# Shaping a minibinder for L-rhamnose mutarotase

An arginine sits right beside an aspartate on one helix of L-rhamnose mutarotase from Pseudoalteromonas rubra, placing opposite charges side by side. This enzyme is our target, and we follow a 91-residue minibinder through substitutions, comparing each variant with the best design so far, the incumbent. None of these binders has been made or tested; all structures and binding effects are computed predictions.

Target sequence: MKSYGFSINFKDDASREHYEALHRDVWPEVKDAFEKMGIKSMQLFHMPPLKLFMYIEADERLVIERDFKQYVNIGPKVKEWDELCGGLLQRLENNQGVTDWLPMEKIYAYDRRDHRVEF

Starting binder: SLKGGASEEDLEDFIDSAYFWSVNLYETIPVEELVEYAVEDAKALGVLSDLSDEKLRRVAEQFVLNVGENKPTEEEAAAQLEAIYEEIAAQ

Modelled complex:
Amino acid sequence: MKSYGFSINFKDDASREHYEALHRDVWPEVKDAFEKMGIKSMQLFHMPPLKLFMYIEADERLVIERDFKQYVNIGPKVKEWDELCGGLLQRLENNQGVTDWLPMEKIYAYDRRDHRVEF
Amino acid sequence: SLKGGASEEDLEDFIDSAYFWSVNLYETIPVEELVEYAVEDAKALGVLSDLSDEKLRRVAEQFVLNVGENKPTEEEAAAQLEAIYEEIAAQ
């Protein structure tokens, strides 16, 4: 099991509201694609005013840049979803990478399902 | 063997992903790119680990072509993978 953190901004408050509304009912085609990519959990966190964080847990299959590049080619609904959501976001000014989401450094992990003590 | 040192779950995950990418992206992206997906996933999951890189690529290529051209069920594709592996591993 691997985990990943990413950060980005919403373009503006209206974009944030729209993005959140879309995620109240994520399209079935998008969820199916995430499952086949080996994604086990995806969580989004809003830090006001406009900061967005994404946390992903996935098995060893997932190669972030490879798979997210190609998942839009599965079908027109996934492509439409990606364009719609991406159009509401703004890359961070300190992001020097090739993708709009800025990868975050993982500095600690705890998972009780890996036989760790619960207490 | 197909699993090599991997778990049964890892083998099932490999087949699910390789089938999914092949059945959905065949003729959308180059076959060589689909083959690289399967090769990378096999290495990440430890599946087909007894094969040389050359044999692994050949197994992956035949699997991608069979799935993309014939559109088998996933169960049929899993059986085809076993047959492909046995033939190539014996060479």
């Amino acid at each position: 099991m691997k985990s990943y953190g990413f950060s980005i901004n919403f373009k503006d408050d209206a974009s944030r509201e729209h993005y959140e509304a879309l995620h109240r009912d994520v399209w079935p085609e998008v969820k199916d694609a995430f499952e086949k990519m080996g994604i086990k959990s995806m969580q989004l966190f809003h830090m006001p005013p406009l900061k967005l964080f994404m946390y992903i847990e996935a098995d060893e299959r997932l190669v972030i840049e490879r798979d997210f590049k190609q998942y839009v080619n599965i079908g027109p609904k996934v492509k439409e979803w990606d364009e719609l959501c991406g159009g509401l976001l703004q890359r961070l000014e300190n992001n020097q990478g090739v993708t709009d989401w800025l990868p975050m450094e993982k500095i600690y992990a705890y998972d009780r399902r890996d036989h760790r003590v619960e207490f | 063997s197909l699993k090599g040192g991997a778990s049964e779950e890892d083998l099932e995950d490999f087949i699910d992903s390789a089938y999914f990418w092949s059945v959905n992206l065949y003729e959308t992206i180059p076959v060589e790119e689909l083959v690289e997906y399967a090769v990378e996933d096999a290495k990440a999951l430890g599946v087909l680990s007894d094969l040389s890189d050359e044999k692994l690529r050949r197994v992956a290529e035949q699997f991608v072509l069979n799935v993309g051209e014939n559109k088998p069920t996933e169960e049929e594709a899993a059986a085809q993978l076993e047959a492909i592996y046995e033939e190539i591993a014996a060479q």

The starting binder has no reliably predicted position on the target.

## 1. Leu25 and Glu33

With histidine in place of Leu25 and glutamine in place of Glu33, the complex shows impaired predicted binding. These positions lie on the binder's first and second helices, respectively. Neither design docks convincingly, so contacts offer no explanation.

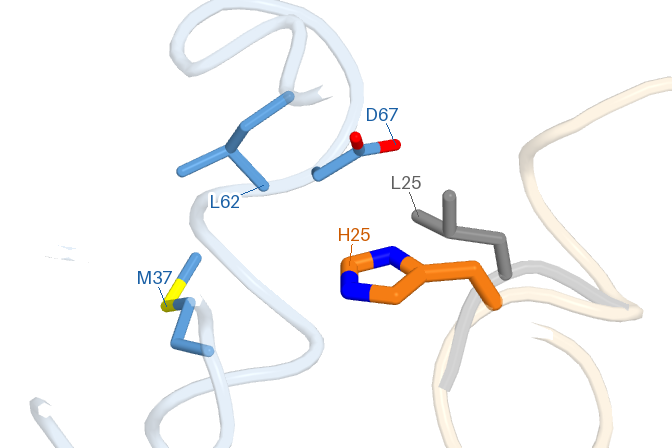
Histidine in place of Leu25 with target Met37, Leu62 and Asp67, showing the old side chain in gray, the new in orange and the target in blue. Each close-up shows one of several predicted models, with close polar atoms joined by dashes; the text counts only contacts that most of the models share.

## 2. Ser17

Given arginine in place of Ser17, the binder is expected to bind less readily. A long, positive side chain on the first helix leaves the docking uncertain, and the starting design stays.

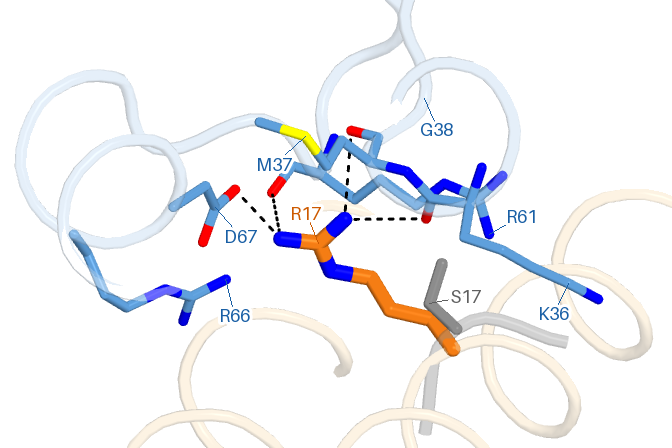
Arginine in place of Ser17, with target Lys36, Arg61, Arg66 and Asp67.

## 3. Tyr37

Arginine in place of Tyr37 leaves the modelled hold on the target far tighter. A well-defined complex appears. From the second helix, the arginine forms a salt bridge with the target's Asp67, hydrogen-bonds to Gln70 and lies against Arg66 despite their shared charge. Its reach and polar tip plausibly suit this mixed patch. This variant becomes the incumbent.

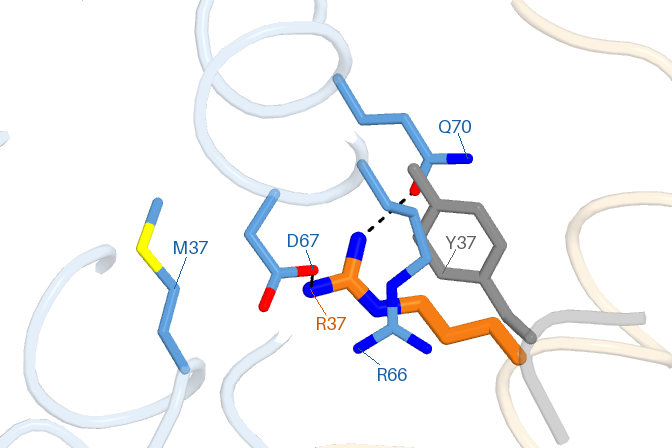
Arginine in place of Tyr37, with target Arg66, Asp67 and Gln70.

## 4. Asn24

In silico, alanine in place of Asn24 looks like a downgrade. Both side chains rest against the target's Ile74 from the first helix. The variant even adds contacts, including binder Trp21 against target Tyr71, so the contacts do not explain the setback.

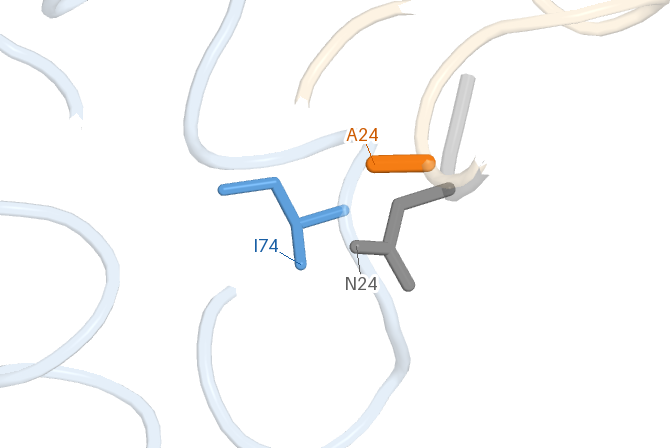
Alanine in place of Asn24, with target Ile74.

## 5. Asn24 and Ile29

With alanine in place of Asn24 and valine in place of Ile29, predicted engagement wanes sharply. Ile29, in a binder loop, only grazes the target's Gln70 and Asn73, yet the complex loses its definition. Alanine alone preserved the docking, which suggests that shortening Ile29 adds to the damage, perhaps by weakening the binder's own packing.

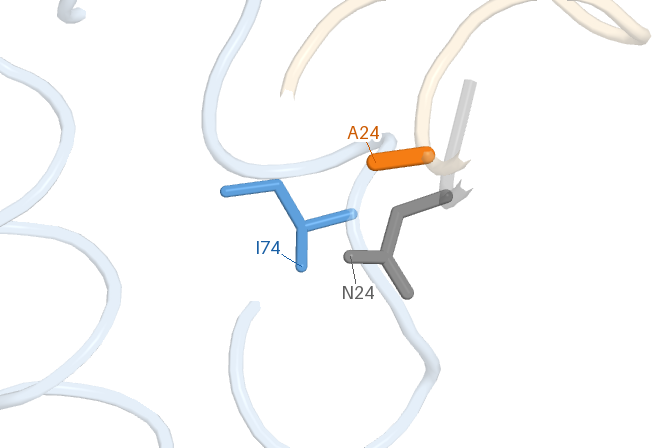
Alanine in place of Asn24, with target Ile74.

## 6. Phe20 and Asp41

Following tyrosine in place of Phe20 and arginine in place of Asp41, computed binding is severely impaired. Phe20 lay against the target's Ala33, Lys36 and Ile74, while Asp41 touched Arg61 and formed a salt bridge with Arg66. No reliable arrangement remains. A positive charge facing these arginines could be repelled, but the two substitutions cannot be judged separately.

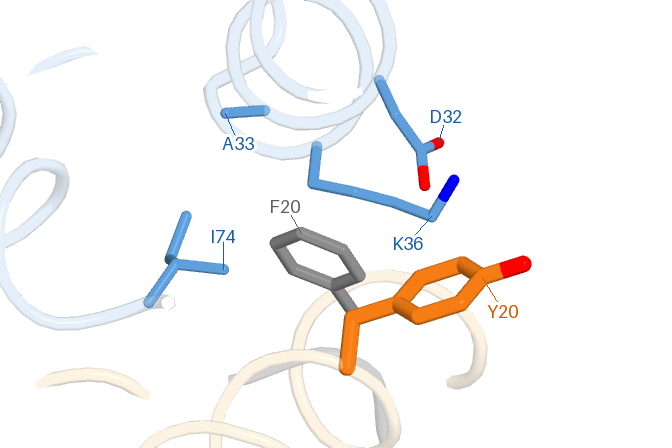
Tyrosine in place of Phe20, with target Ala33, Lys36 and Ile74.

## 7. Leu25 and Glu40

Carrying glutamate in place of Leu25 and glutamine in place of Glu40, the binder is predicted to bind far less readily. Leu25 nestled against the target's Asn73 and Ile74, and Glu40 paired with Arg66. One substitution puts charge on a greasy contact and the other neutralizes a salt bridge; either could explain why the docking becomes uncertain.

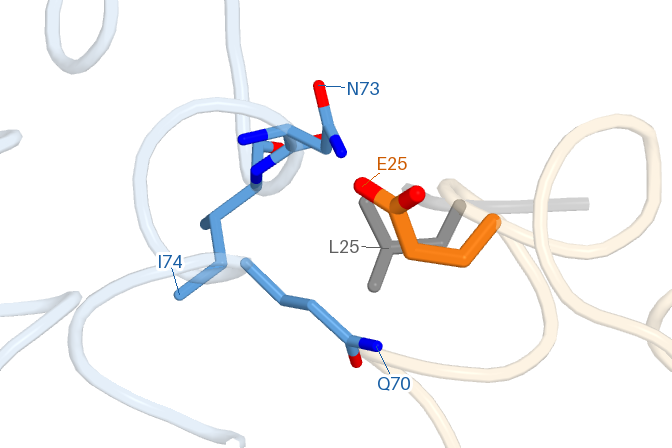
Glutamate in place of Leu25, with target Gln70, Asn73 and Ile74.

## 8. Asp13

Phenylalanine in place of Asp13 leaves the predicted hold much looser. Although close to the target's negative Asp59, this first-helix aspartate made a salt bridge and a backbone hydrogen bond with Arg61. An uncharged ring cannot supply that bridge, a likely reason the binder no longer settles.

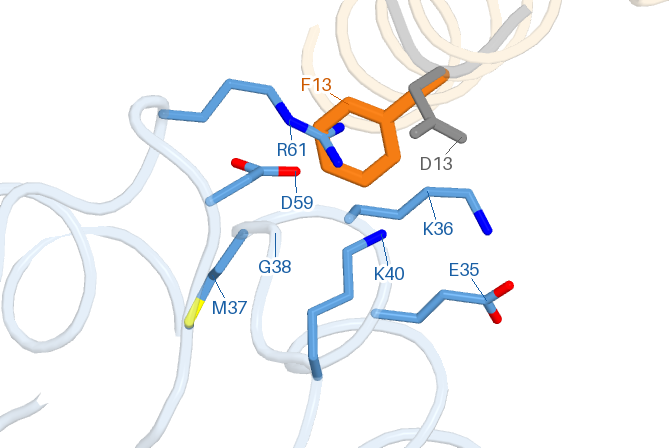
Phenylalanine in place of Asp13, with target Lys40, Asp59 and Arg61.

## 9. Ala44

Methionine in place of Ala44 looks like a major downgrade in the model. The alanine, on the second helix, fitted against Glu60 and Arg61 in a target loop. The variant has no dependable placement, suggesting there is little room for a longer side chain.

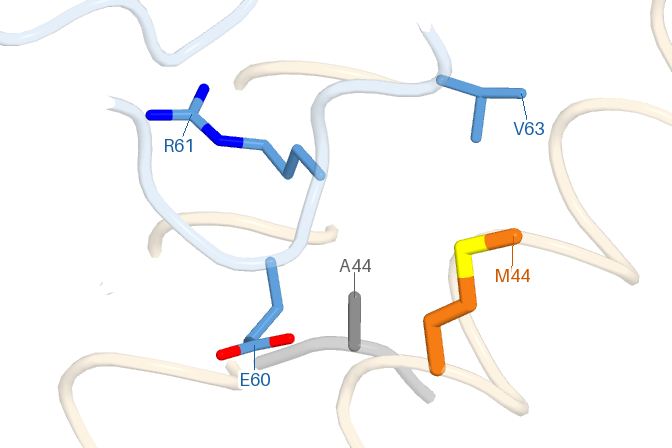
Methionine in place of Ala44, with target Glu60, Arg61 and Val63.

## 10. Phe20 and Glu36

With alanine in place of Phe20 and glutamine in place of Glu36, predicted engagement intensifies. Position 20 keeps the target's Lys36 but gives up Ala33 and Ile74, while binder position 36 makes no lasting contact in either form.

Elsewhere, binder Trp21 gains packing against target Gln70 and Tyr71, and Asn24 hydrogen-bonds to the backbone of Ile74. Binder Thr28 eases away from target Asn73, and Asp41 loses its bridge to Arg66. Removing the ring may let the first helix reseat, though neither substitution can claim the credit alone. Both join the incumbent.

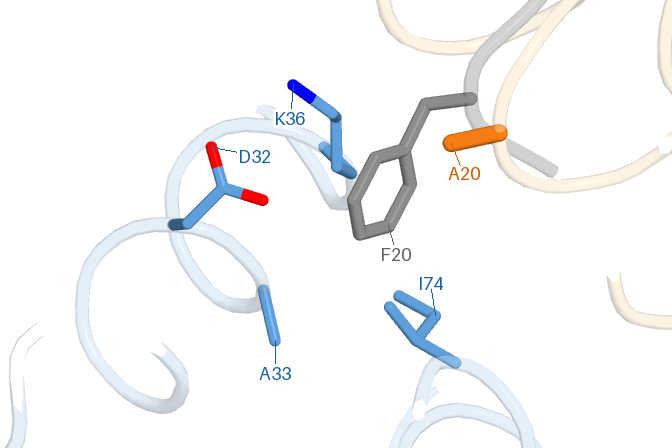
Alanine in place of Phe20, with target Ala33, Lys36 and Ile74.

## 11. Thr28

Following asparagine in place of Thr28, the modelled complex shows impaired binding. Either loop residue merely brushes the target's Asn73, but binder Trp21 loses its contact with Gln70. The cost may therefore be indirect.

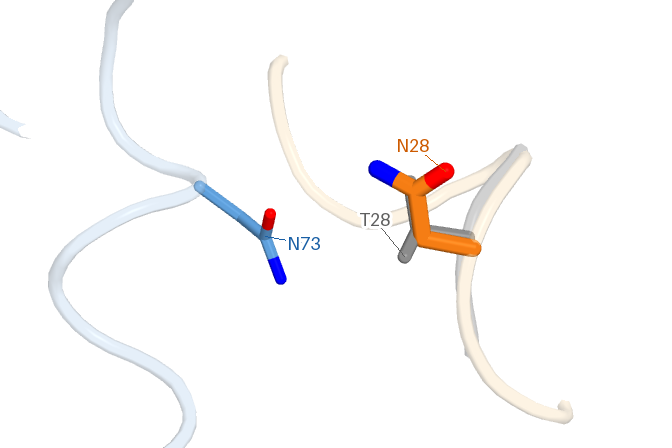
Asparagine in place of Thr28, with target Asn73.

## 12. Asp13 and Arg37

Given glutamate in place of Asp13 and tyrosine in place of Arg37, the binder is expected to bind far less readily. Asp13 had bridged to the target's Lys40 and Arg61, and Arg37 had engaged Arg66, Asp67 and Gln70. The docking is uncertain again, as in every earlier design with Tyr37. That makes tyrosine the likelier cause, although the longer acid may contribute.

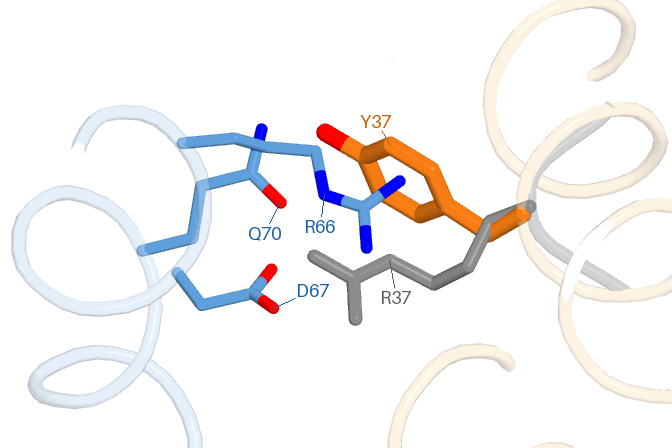
Tyrosine in place of Arg37, with target Arg66, Asp67 and Gln70.

## 13. Asn24

Alanine in place of Asn24 leaves the computed hold tighter. It gives up the hydrogen bond to the backbone of target Ile74 but tucks against both Asn73 and Ile74. Binder Glu33 also loses a hydrogen bond to target Gln70.

The same substitution was unfavorable in variant 4, before the binder carried Ala20 and Gln36. Its value apparently depends on that background, perhaps because a reseated helix can exploit a smaller side chain. This variant becomes the incumbent.

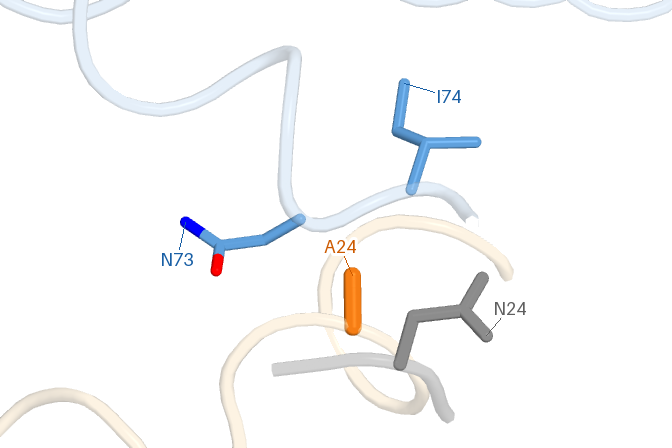
Alanine in place of Asn24, with target Asn73 and Ile74.

## 14. Leu45

In silico, tryptophan in place of Leu45 looks like a steep downgrade. The second-helix leucine leaned on the target's Arg61, whereas the variant finds no convincing fit. The double ring is probably too bulky here.

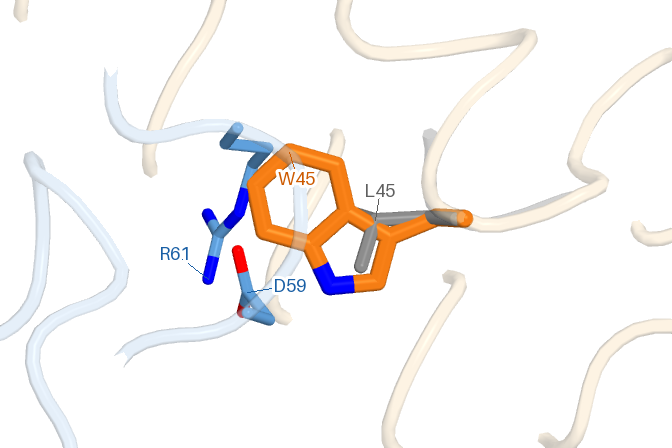
Tryptophan in place of Leu45, with target Asp59 and Arg61.

## 15. Arg37

With tryptophan in place of Arg37, predicted engagement persists about unchanged. The ring covers the target's Arg66, Asp67 and Gln70, sacrificing the salt bridge and hydrogen bond but removing the like-charge pairing. Binder Asp13 gains a bridge to target Arg61, and contacts around target Lys36 reshuffle.

Positive charge thus seems optional, and broad packing may compensate, though the contacts do not reveal why tyrosine fares so differently. The incumbent keeps arginine.

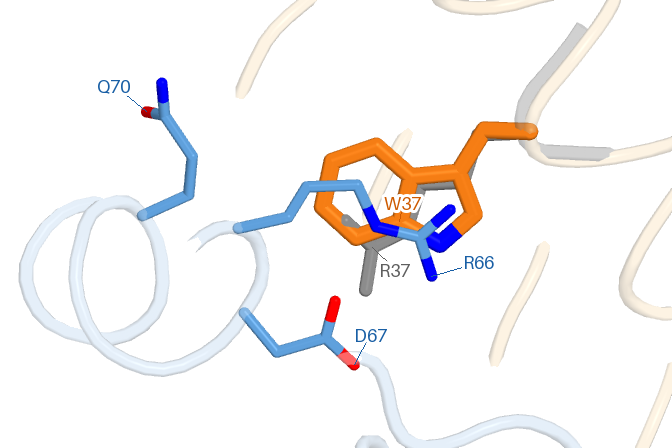
Tryptophan in place of Arg37, with target Arg66, Asp67 and Gln70.

## 16. Ala24

Following phenylalanine in place of Ala24, the complex shows greatly impaired predicted binding. The ring still touches the target's Ile74 but loses Asn73. Binder Asp13 gains a bridge to target Arg61 while nearing the like-charged Asp59. The added bulk may prop the first helix out of position.

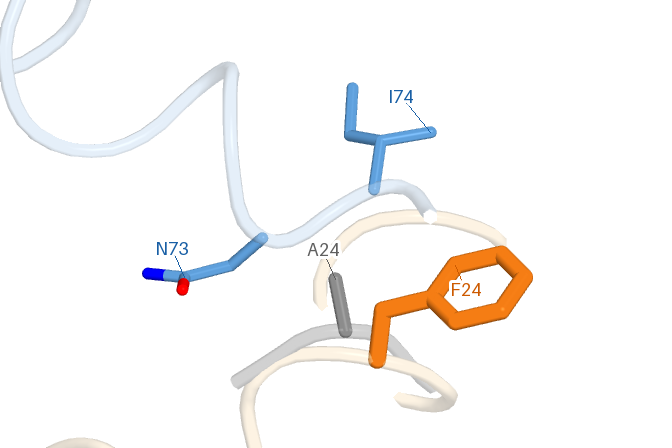
Phenylalanine in place of Ala24, with target Asn73 and Ile74.

## What this target wants

The best design is variant 13, carrying Ala20, Ala24, Gln36 and Arg37. It has a confidently modelled interface and far better predicted binding than the start.

Final binder: SLKGGASEEDLEDFIDSAYAWSVALYETIPVEELVQRAVEDAKALGVLSDLSDEKLRRVAEQFVLNVGENKPTEEEAAAQLEAIYEEIAAQ

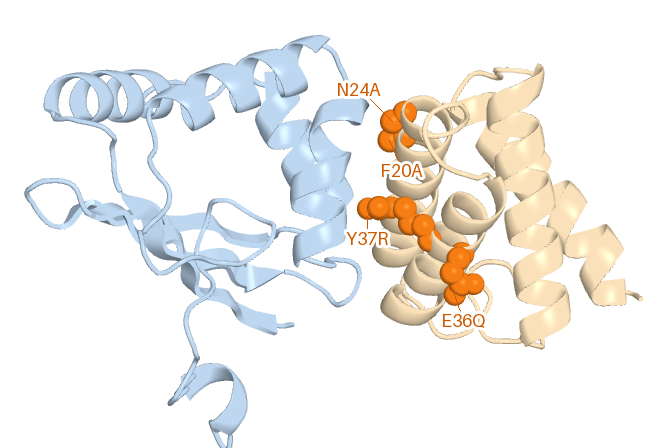
The final complex, with the target in pale blue, the binder in pale orange and side chains that differ from the start as orange spheres.

The predictions favor a binder that presents two helices. On the first, Trp21, never itself substituted, spreads across the target's Lys36, Met37, Gln70, Tyr71 and Ile74. The binder's Ser17 and Leu25 flank it, and its preferred setting includes alanine at 20 and 24, the latter favored only once Ala20 and Gln36 are present. Binder Asp13 supplies a negative charge for target Lys40.

On the second helix, the predictions favor arginine or tryptophan at 37 to span the target's Arg66, Asp67 and Gln70. Binder Glu40 pairs with target Arg66, while Asp41, Ala44 and Leu45 fit around target Arg61.

The models argue against tyrosine at binder position 37, phenylalanine at 13, and added bulk at 24, 44 or 45. Paired substitutions also suggest caution about removing the acids at 40 and 41 or putting charge at 25. Even the binder's loop residues Thr28 and Ile29, which hardly reach the target, appear best left alone.